A minibinder for the Ig-like C1-type domain of mouse Skint6

A methionine at the end of a target strand stands out at this site: the starting binder pairs with its backbone and gathers hydrophobic residues around its side chain. It belongs to the Ig-like C1-type domain of mouse Selection and upkeep of intraepithelial T-cells protein 6.

Target sequence: ATSSDIQILMHPPNSTGVRLECHSGGWFPQPHMEWRDSKGEYIPATSKSHSQDENEFFNMTMDLFIKSNSYWSAACYIQNFVTHQEESIS

Starting 79-residue binder: MASKSRRRLPPSKIISELTLSEEDGRLYARHIVTLEDEGVSWESDIPVDGSDITFRLDSKRPLTVTSNGRTYPARRLSQ

Computed backbone of the complex, before any changes:
């Protein structure tokens, strides 16, 4: 992809926790996407989905619900498919 | 136009980290987005006021952060 973007949406925290959305578009082919904590360790996403626009670029969406409305850290990692596969094989 | 110059390729890996913290009884959302291929990061730190907060990076324009209809500046972190 020649024009990738990323957006994180944080919904207002409440007594049950906070909901995050990570959106990223302009990818081809479909990228690898995951949540990780501040130590770099995987956090299971609440949901993941994708769509393709009229130019066949992938638009990724991934949600996470955090059961804490105070301190937390979460990172949305998005990686090109080719580069991710190379890291997995080696 | 020279074709060799330093080319801005789309990043192969983007890391967008969000941290919620409290200081003096107020919640703050700190966002750091890293474009790993470029070795550059951008930071925003804004108060949480009960509205949705959107942190947006578009490779075609400056980083923007929007909350409650207001736009906050982001600053580039040195590398």
């Amino acid at each position: 992809a020649t024009s990738s973007d990323i957006q994180i949406l944080m919904h207002p925290p409440n007594s049950t926790g906070v909901r995050l959305e990570c959106h990223s578009g302009g990818w081809f082919p479909q990228p690898h996407m995951e949540w990780r904590d501040s130590k770099g360790e995987y956090i299971p996403a609440t949901s993941k989905s994708h769509s393709q626009d009229e130019n066949e670029f992938f638009n990724m969406t991934m949600d996470l619900f955090i059961k804490s409305n105070s301190y937390w850290s979460a990172a949305c990692y998005i990686q090109n498919f080719v580069t991710h596969q190379e890291e997995s094989i080696s | 136009m020279a074709s060799k110059s330093r080319r801005r390729l789309p990043p192969s890996k983007i890391i967008s980290e969000l941290t919620l913290s409290e200081e003096d009884g107020r919640l703050y959302a700190r966002h750091i987005v890293t474009l790993e291929d470029e070795g550059v990061s951008w930071e925003s730190d804004i108060p949480v006021d009960g509205s949705d907060i959107t942190f947006r990076l578009d490779s075609k324009r400056p980083l923007t952060v929007t909350s409650n209809g207001r736009t906050y500046p982001a600053r580039r972190l040195s590398q």

That methionine is target Met10. Binder strand 4 pairs with the target from Ile6 to Met10, while strand 1 and the preceding loop follow target Trp72 to Asn80. However plausible they look, all structures and binding effects here are computed, not measured. Each mutant of the binder is compared with the parent sequence, meaning the best design so far.

For the T19W, T54Y mutant, predicted binding shows a loss relative to the parent sequence. Binder Tyr54 keeps the contact with target Gln7 and adds a hydrogen bond to Asp5, but binder Trp19 loses threonine's hydrogen bond to target Ser73 and its contact with Tyr71. The pose also shifts.

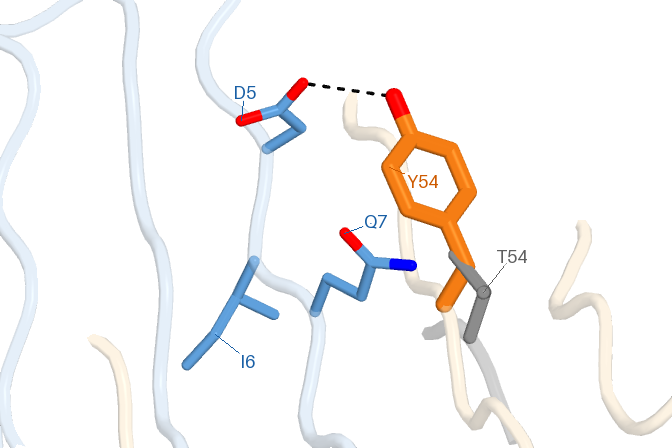
T54Y beside target Asp5, Ile6 and Gln7, with the old binder overlaid on the new pose, the old side chain gray, the new one orange and target residues blue. In every panel, a dashed line is a polar contact in that particular model; the description keeps to bonds found in a majority of the models.

With K13V, L18I and A29I, modelled binding suffers. Binder positions 13 and 29 keep their partners, whereas position 18 trades target Met10 and Trp72 for Ile8. Branching close to the backbone may fit poorly there, though the mutation is not isolated.

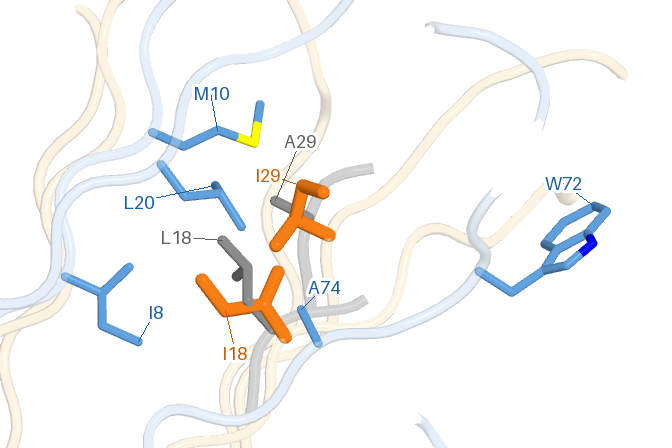
L18I and A29I among target Ile8, Met10 and Trp72.

If I15V and L20F are applied, predicted binding probably goes down. Binder Val15 still meets target Tyr77. The ring at binder position 20 keeps target Met10 but exchanges packing against Ser70 and Trp72 for Val18, perhaps because it needs more room than leucine.

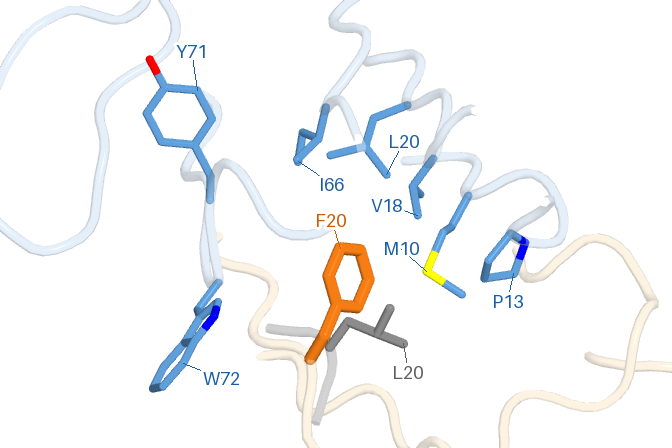
L20F near target Met10, Val18 and Trp72.

For S16A, E17K and L27P, the computed result is a probable loss. Binder Ala16 keeps serine's contacts, Lys17 loses the hydrogen bond to target Ser73, and binder Pro27 gives up a faint contact with target Asn69. Proline lacks an amide hydrogen and may unsettle binder strand 2.

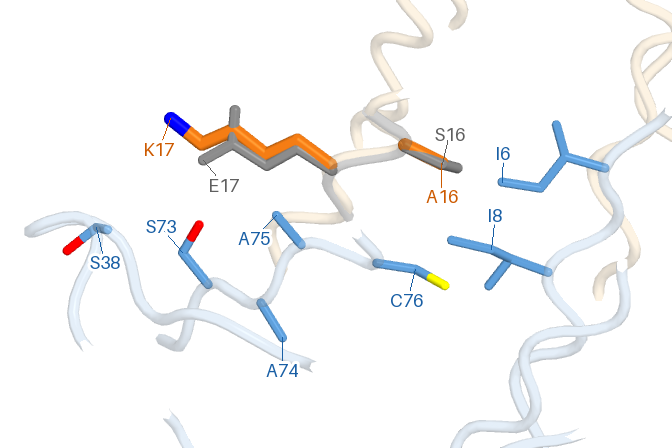
S16A and E17K with target Ile6, Ile8, Ser73 and Ala75.

As for I14K, S16E and R56L, predicted binding weakens. Strand 1 slips register: binder position 14 pairs with target Asn80 instead of Ile78, and position 16 with target Ile78 instead of Cys76. Both new side chains leave target Ile6 and hydrogen-bond to Ser4, suggesting that the hydrophobic patch disfavors charge. Binder Leu56 also forfeits arginine's hydrogen bond to target Gln7.

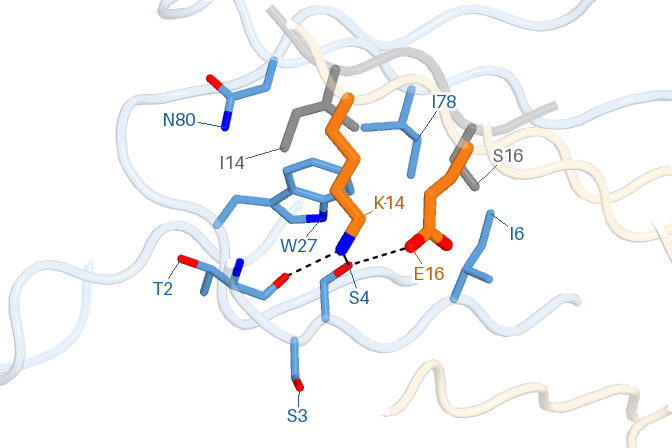
I14K and S16E near target Ser4, Ile6, Ile78 and Asn80, with the old binder overlaid on the new pose.

Introduce K13R and S21I, and binding is expected to stay about flat. Binder Arg13, long and positive like lysine, lies against the same target Tyr77 and Gln79. Binder position 21 only grazes target Tyr71 either way.

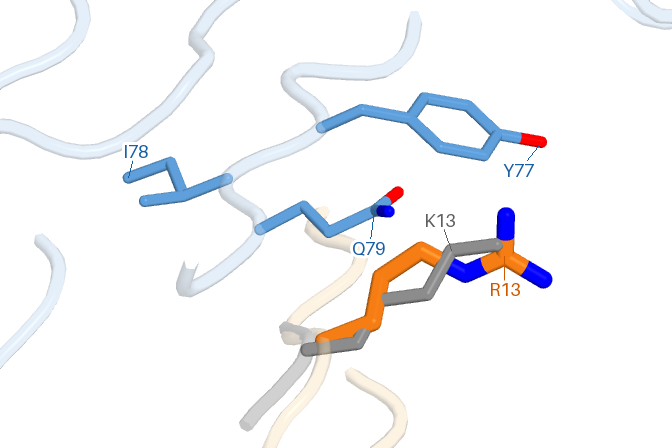
K13R beside target Tyr77 and Gln79.

The S16V, L18F mutant shows a loss in predicted binding. Binder Val16 keeps target Ile8 but loses Ile6, and binder Phe18 leaves target Met10 while reaching Ile8 and Trp35. Enlarging neighbors on one face of a strand may crowd it.

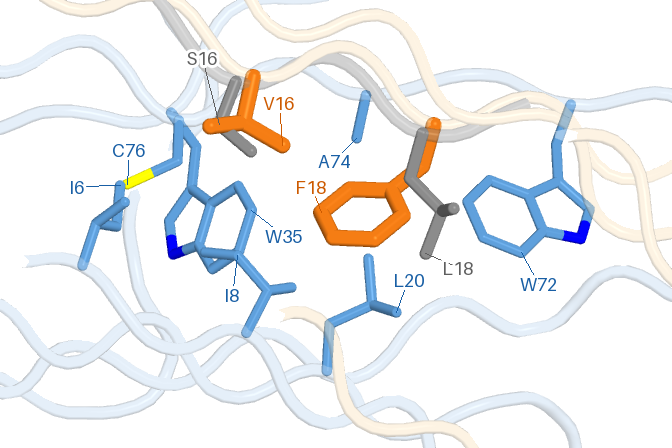
S16V and L18F among target Ile6, Ile8, Trp35 and Trp72.

With E17V and K60N, modelled binding is essentially unaffected. Binder Val17 still touches target Ala75 but cannot hydrogen-bond to Ser73, so that bond looks dispensable. Binder position 60 loses only a glancing contact with target Ser3.

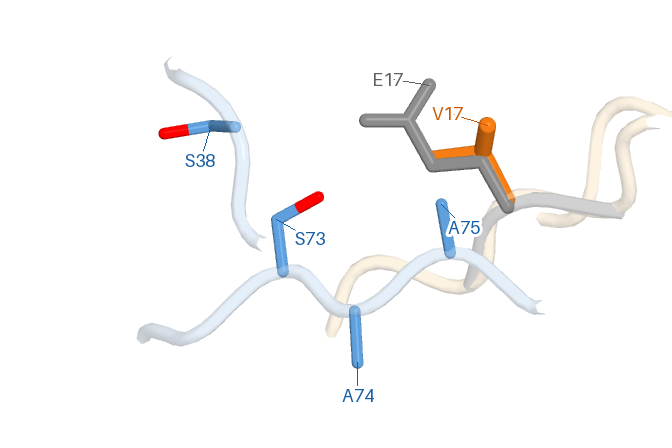
E17V beside target Ser73 and Ala75.

If P11A, D52P and T54V are applied, predicted binding goes up. Binder position 11 still brushes target Trp27, position 52 moves from target Leu9 to Pro12, and position 54 stays against target Gln7. Proline may steady the loop, and valine suits a strand. Binder Lys13 also gains a salt bridge to target Glu87. All three mutations enter the parent sequence.

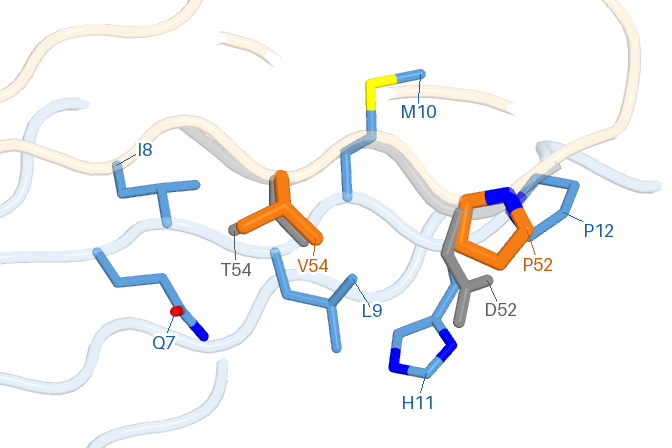
D52P and T54V along target Gln7, Leu9 and Pro12.

For K13Q and I53F, the computed result is a large loss. Binder Gln13 hydrogen-bonds to target Tyr77 and Gln79 but gives up the Glu87 salt bridge. Binder Phe53 keeps its backbone bond to target Met10 and adds packing there. Either the missing charge or the bulky ring could be responsible.

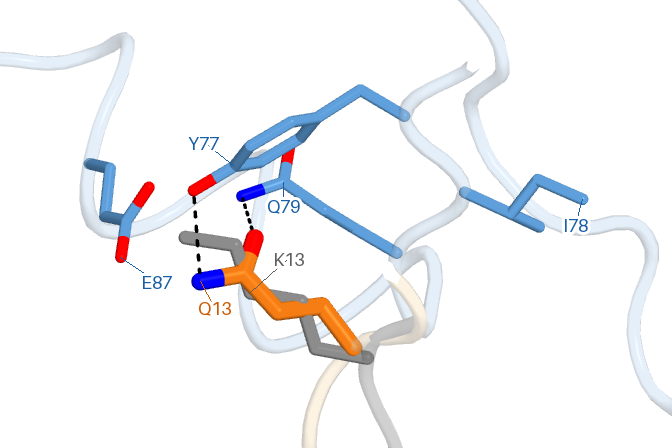
K13Q with target Tyr77, Gln79 and Glu87.

In the case of S16A and V54T, predicted binding suffers. The direct contacts do not explain it, since binder Ala16 still meets target Ile8 and binder Thr54 still meets target Gln7. Elsewhere, binder Lys13 and Arg56 lose their salt bridges to target Glu87 and Asp5, which may contribute.

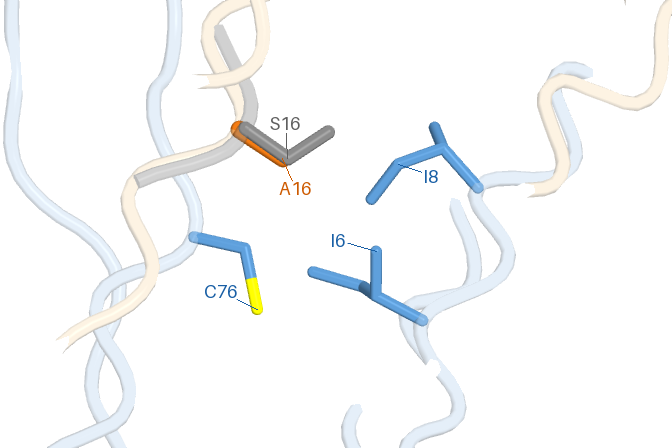
S16A near target Ile6, Ile8 and Cys76.

If E17K and H31V are applied, binding is expected to stay roughly level. Binder Lys17 drops glutamate's hydrogen bond to target Ser73 and only skims the stretch from Ser73 to Ala75, again suggesting that the bond matters little. Binder position 31 has no lasting contact with the target as either histidine or valine.

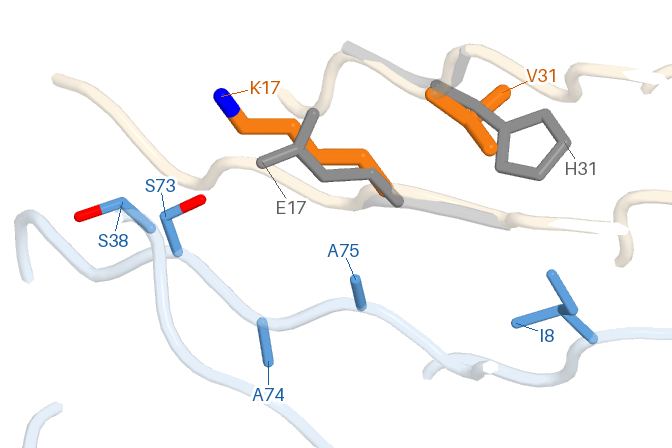
E17K and H31V with target Ile8, Ser73, Ala74 and Ala75.

For R8N, P10S and A11P, predicted binding falls below that of the parent sequence. Binder position 8 remains marginal, but the previously loose positions 10 and 11 now settle against target Trp27 and hydrogen-bond to Asn80 through their backbone. Meanwhile binder Lys13 stops packing against target Tyr77 and binder Arg56 loses its bridge to target Asp5, so the loop's gains may come at the strands' expense.

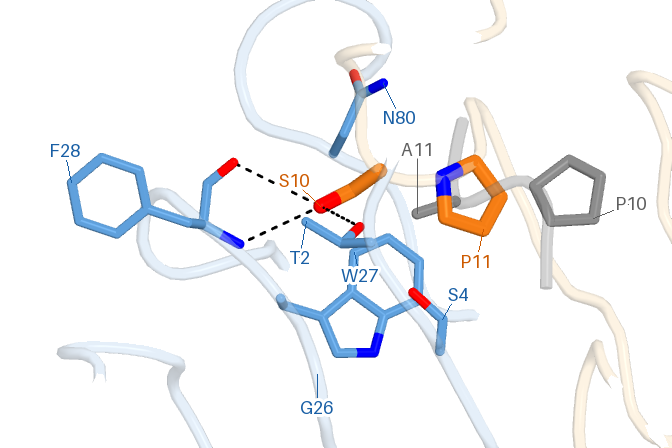
P10S and A11P near target Thr2, Trp27 and Asn80, with the old binder overlaid on the new pose.

With L18W and R56D, modelled binding is about unchanged. Binder Trp18 retains target Met10 and Trp72 and adds target Ile8 and Leu20. Binder Asp56 still hydrogen-bonds to target Gln7 but cannot form the salt bridge with Asp5. A gain and a loss may be cancelling, or both mutations may simply be tolerated.

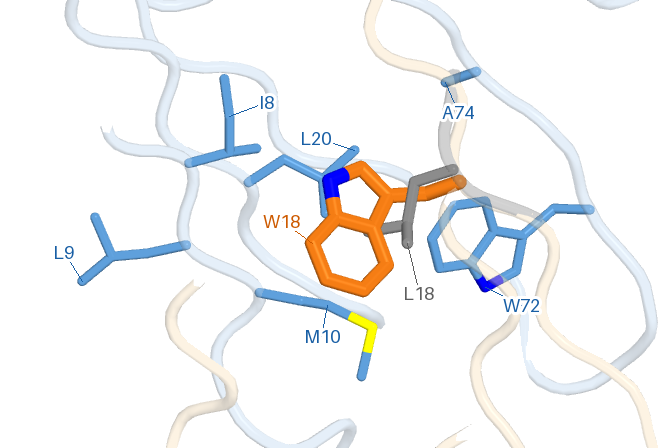
L18W among target Ile8, Met10, Leu20 and Trp72.

Apply R8N and A74G, and binding is expected to go up. Binder position 8 loses its faint contact with target Ser3 and Ser4, and binder position 74 has no stable target partner before or after, so the contacts offer no explanation. Both mutations are carried forward.

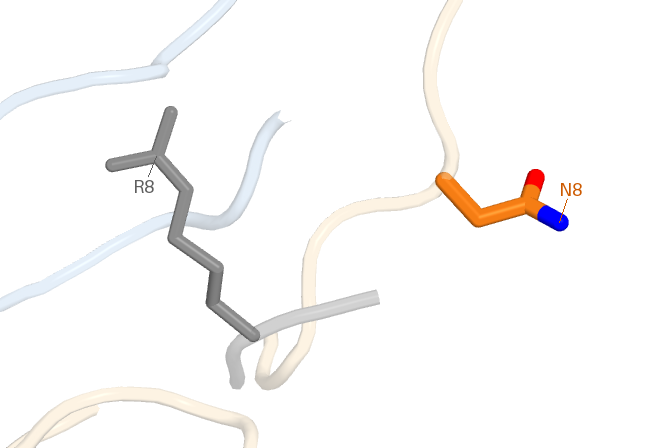
R8N, with the old binder overlaid on the new pose and no target residue near enough to draw.

For E17K and H31N, the computed result is a gain over the parent sequence. Binder Lys17 rests against target Ala75 without the Ser73 hydrogen bond, and binder position 31 only brushes target Ile8 before and after. Farther away, the backbone of binder Leu9 gains hydrogen bonds to target Thr2 and Ser3, and binder Pro10 meets target Trp27. Since E17K brings no gain in its earlier combinations, Asn31 or the changed parent sequence may make the difference, though neither is isolated. Both mutations are kept.

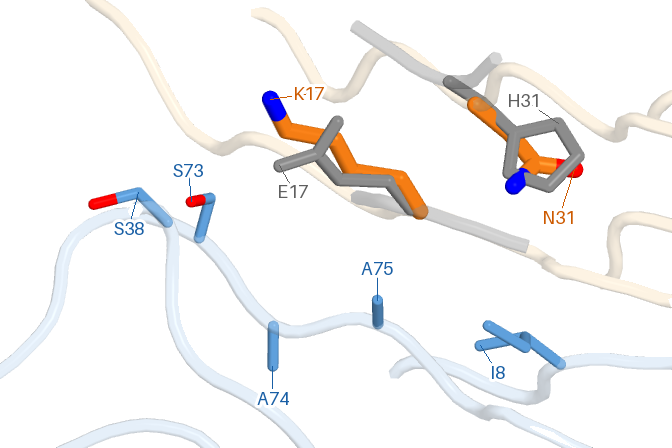
E17K and H31N with target Ile8, Ser73, Ala74 and Ala75.

As for M1Q, E38D and S44A, predicted binding is essentially unaffected. None of these binder positions holds a contact with the target before or after, which fits the neutral result, and the parent sequence stands.

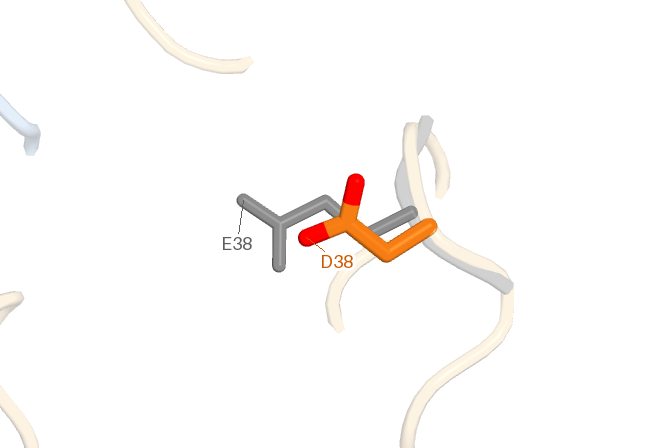
E38D, with no target residue near enough to draw.

The best design overall is therefore the E17K, H31N mutant, which also inherits R8N, P11A, D52P, T54V and A74G. It is predicted to bind far better than the starting design.

Final binder sequence: MASKSRRNLPASKIISKLTLSEEDGRLYARNIVTLEDEGVSWESDIPVDGSPIVFRLDSKRPLTVTSNGRTYPGRRLSQ

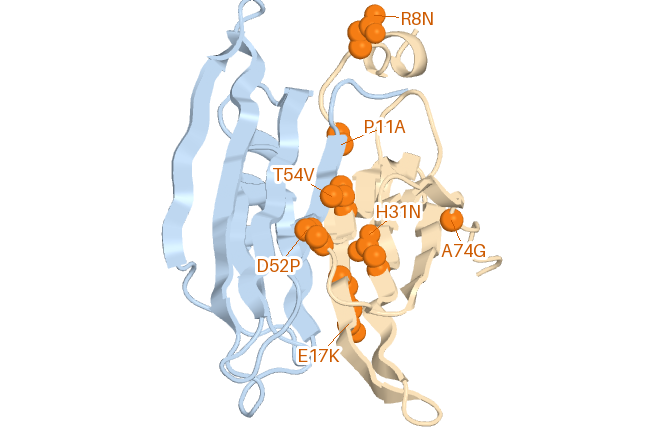
The whole final complex, with the target pale blue, the binder pale orange and the side chains that differ from the start shown as orange spheres.

The predictions favor a binder that pairs with two target strands and fills the hydrophobic surface between them. Binder Ile14, Ser16 and Leu18 cover target Trp27, Ile6, Ile8 and Met10, while binder Ala29, Val48 and Ile53 close around that methionine. Position 14 appears to want a hydrophobic side chain, no replacement tried improves on the small serine at 16, and position 18 accepts leucine or, alongside R56D, tryptophan, both of which stay against target Met10.

Around this core, the models favor a long positive side chain at binder position 13, facing target Tyr77, Gln79 and Glu87, and the combination of binder Ala11, Pro52 and Val54. Binder Arg56 complements target Asp5 and Gln7 but may be replaceable, and position 17 tolerates varied chemistry. Binder Asn8, Asn31 and Gly74 accompany predicted gains with little or no target contact. Because the mutations come in groups, the warnings are inferences: the predictions disfavor charge at binder positions 14 and 16, enlarging 16 and 18 together, removing the positive charge at 13, and aromatic rings at 19, 20, 53 or 54.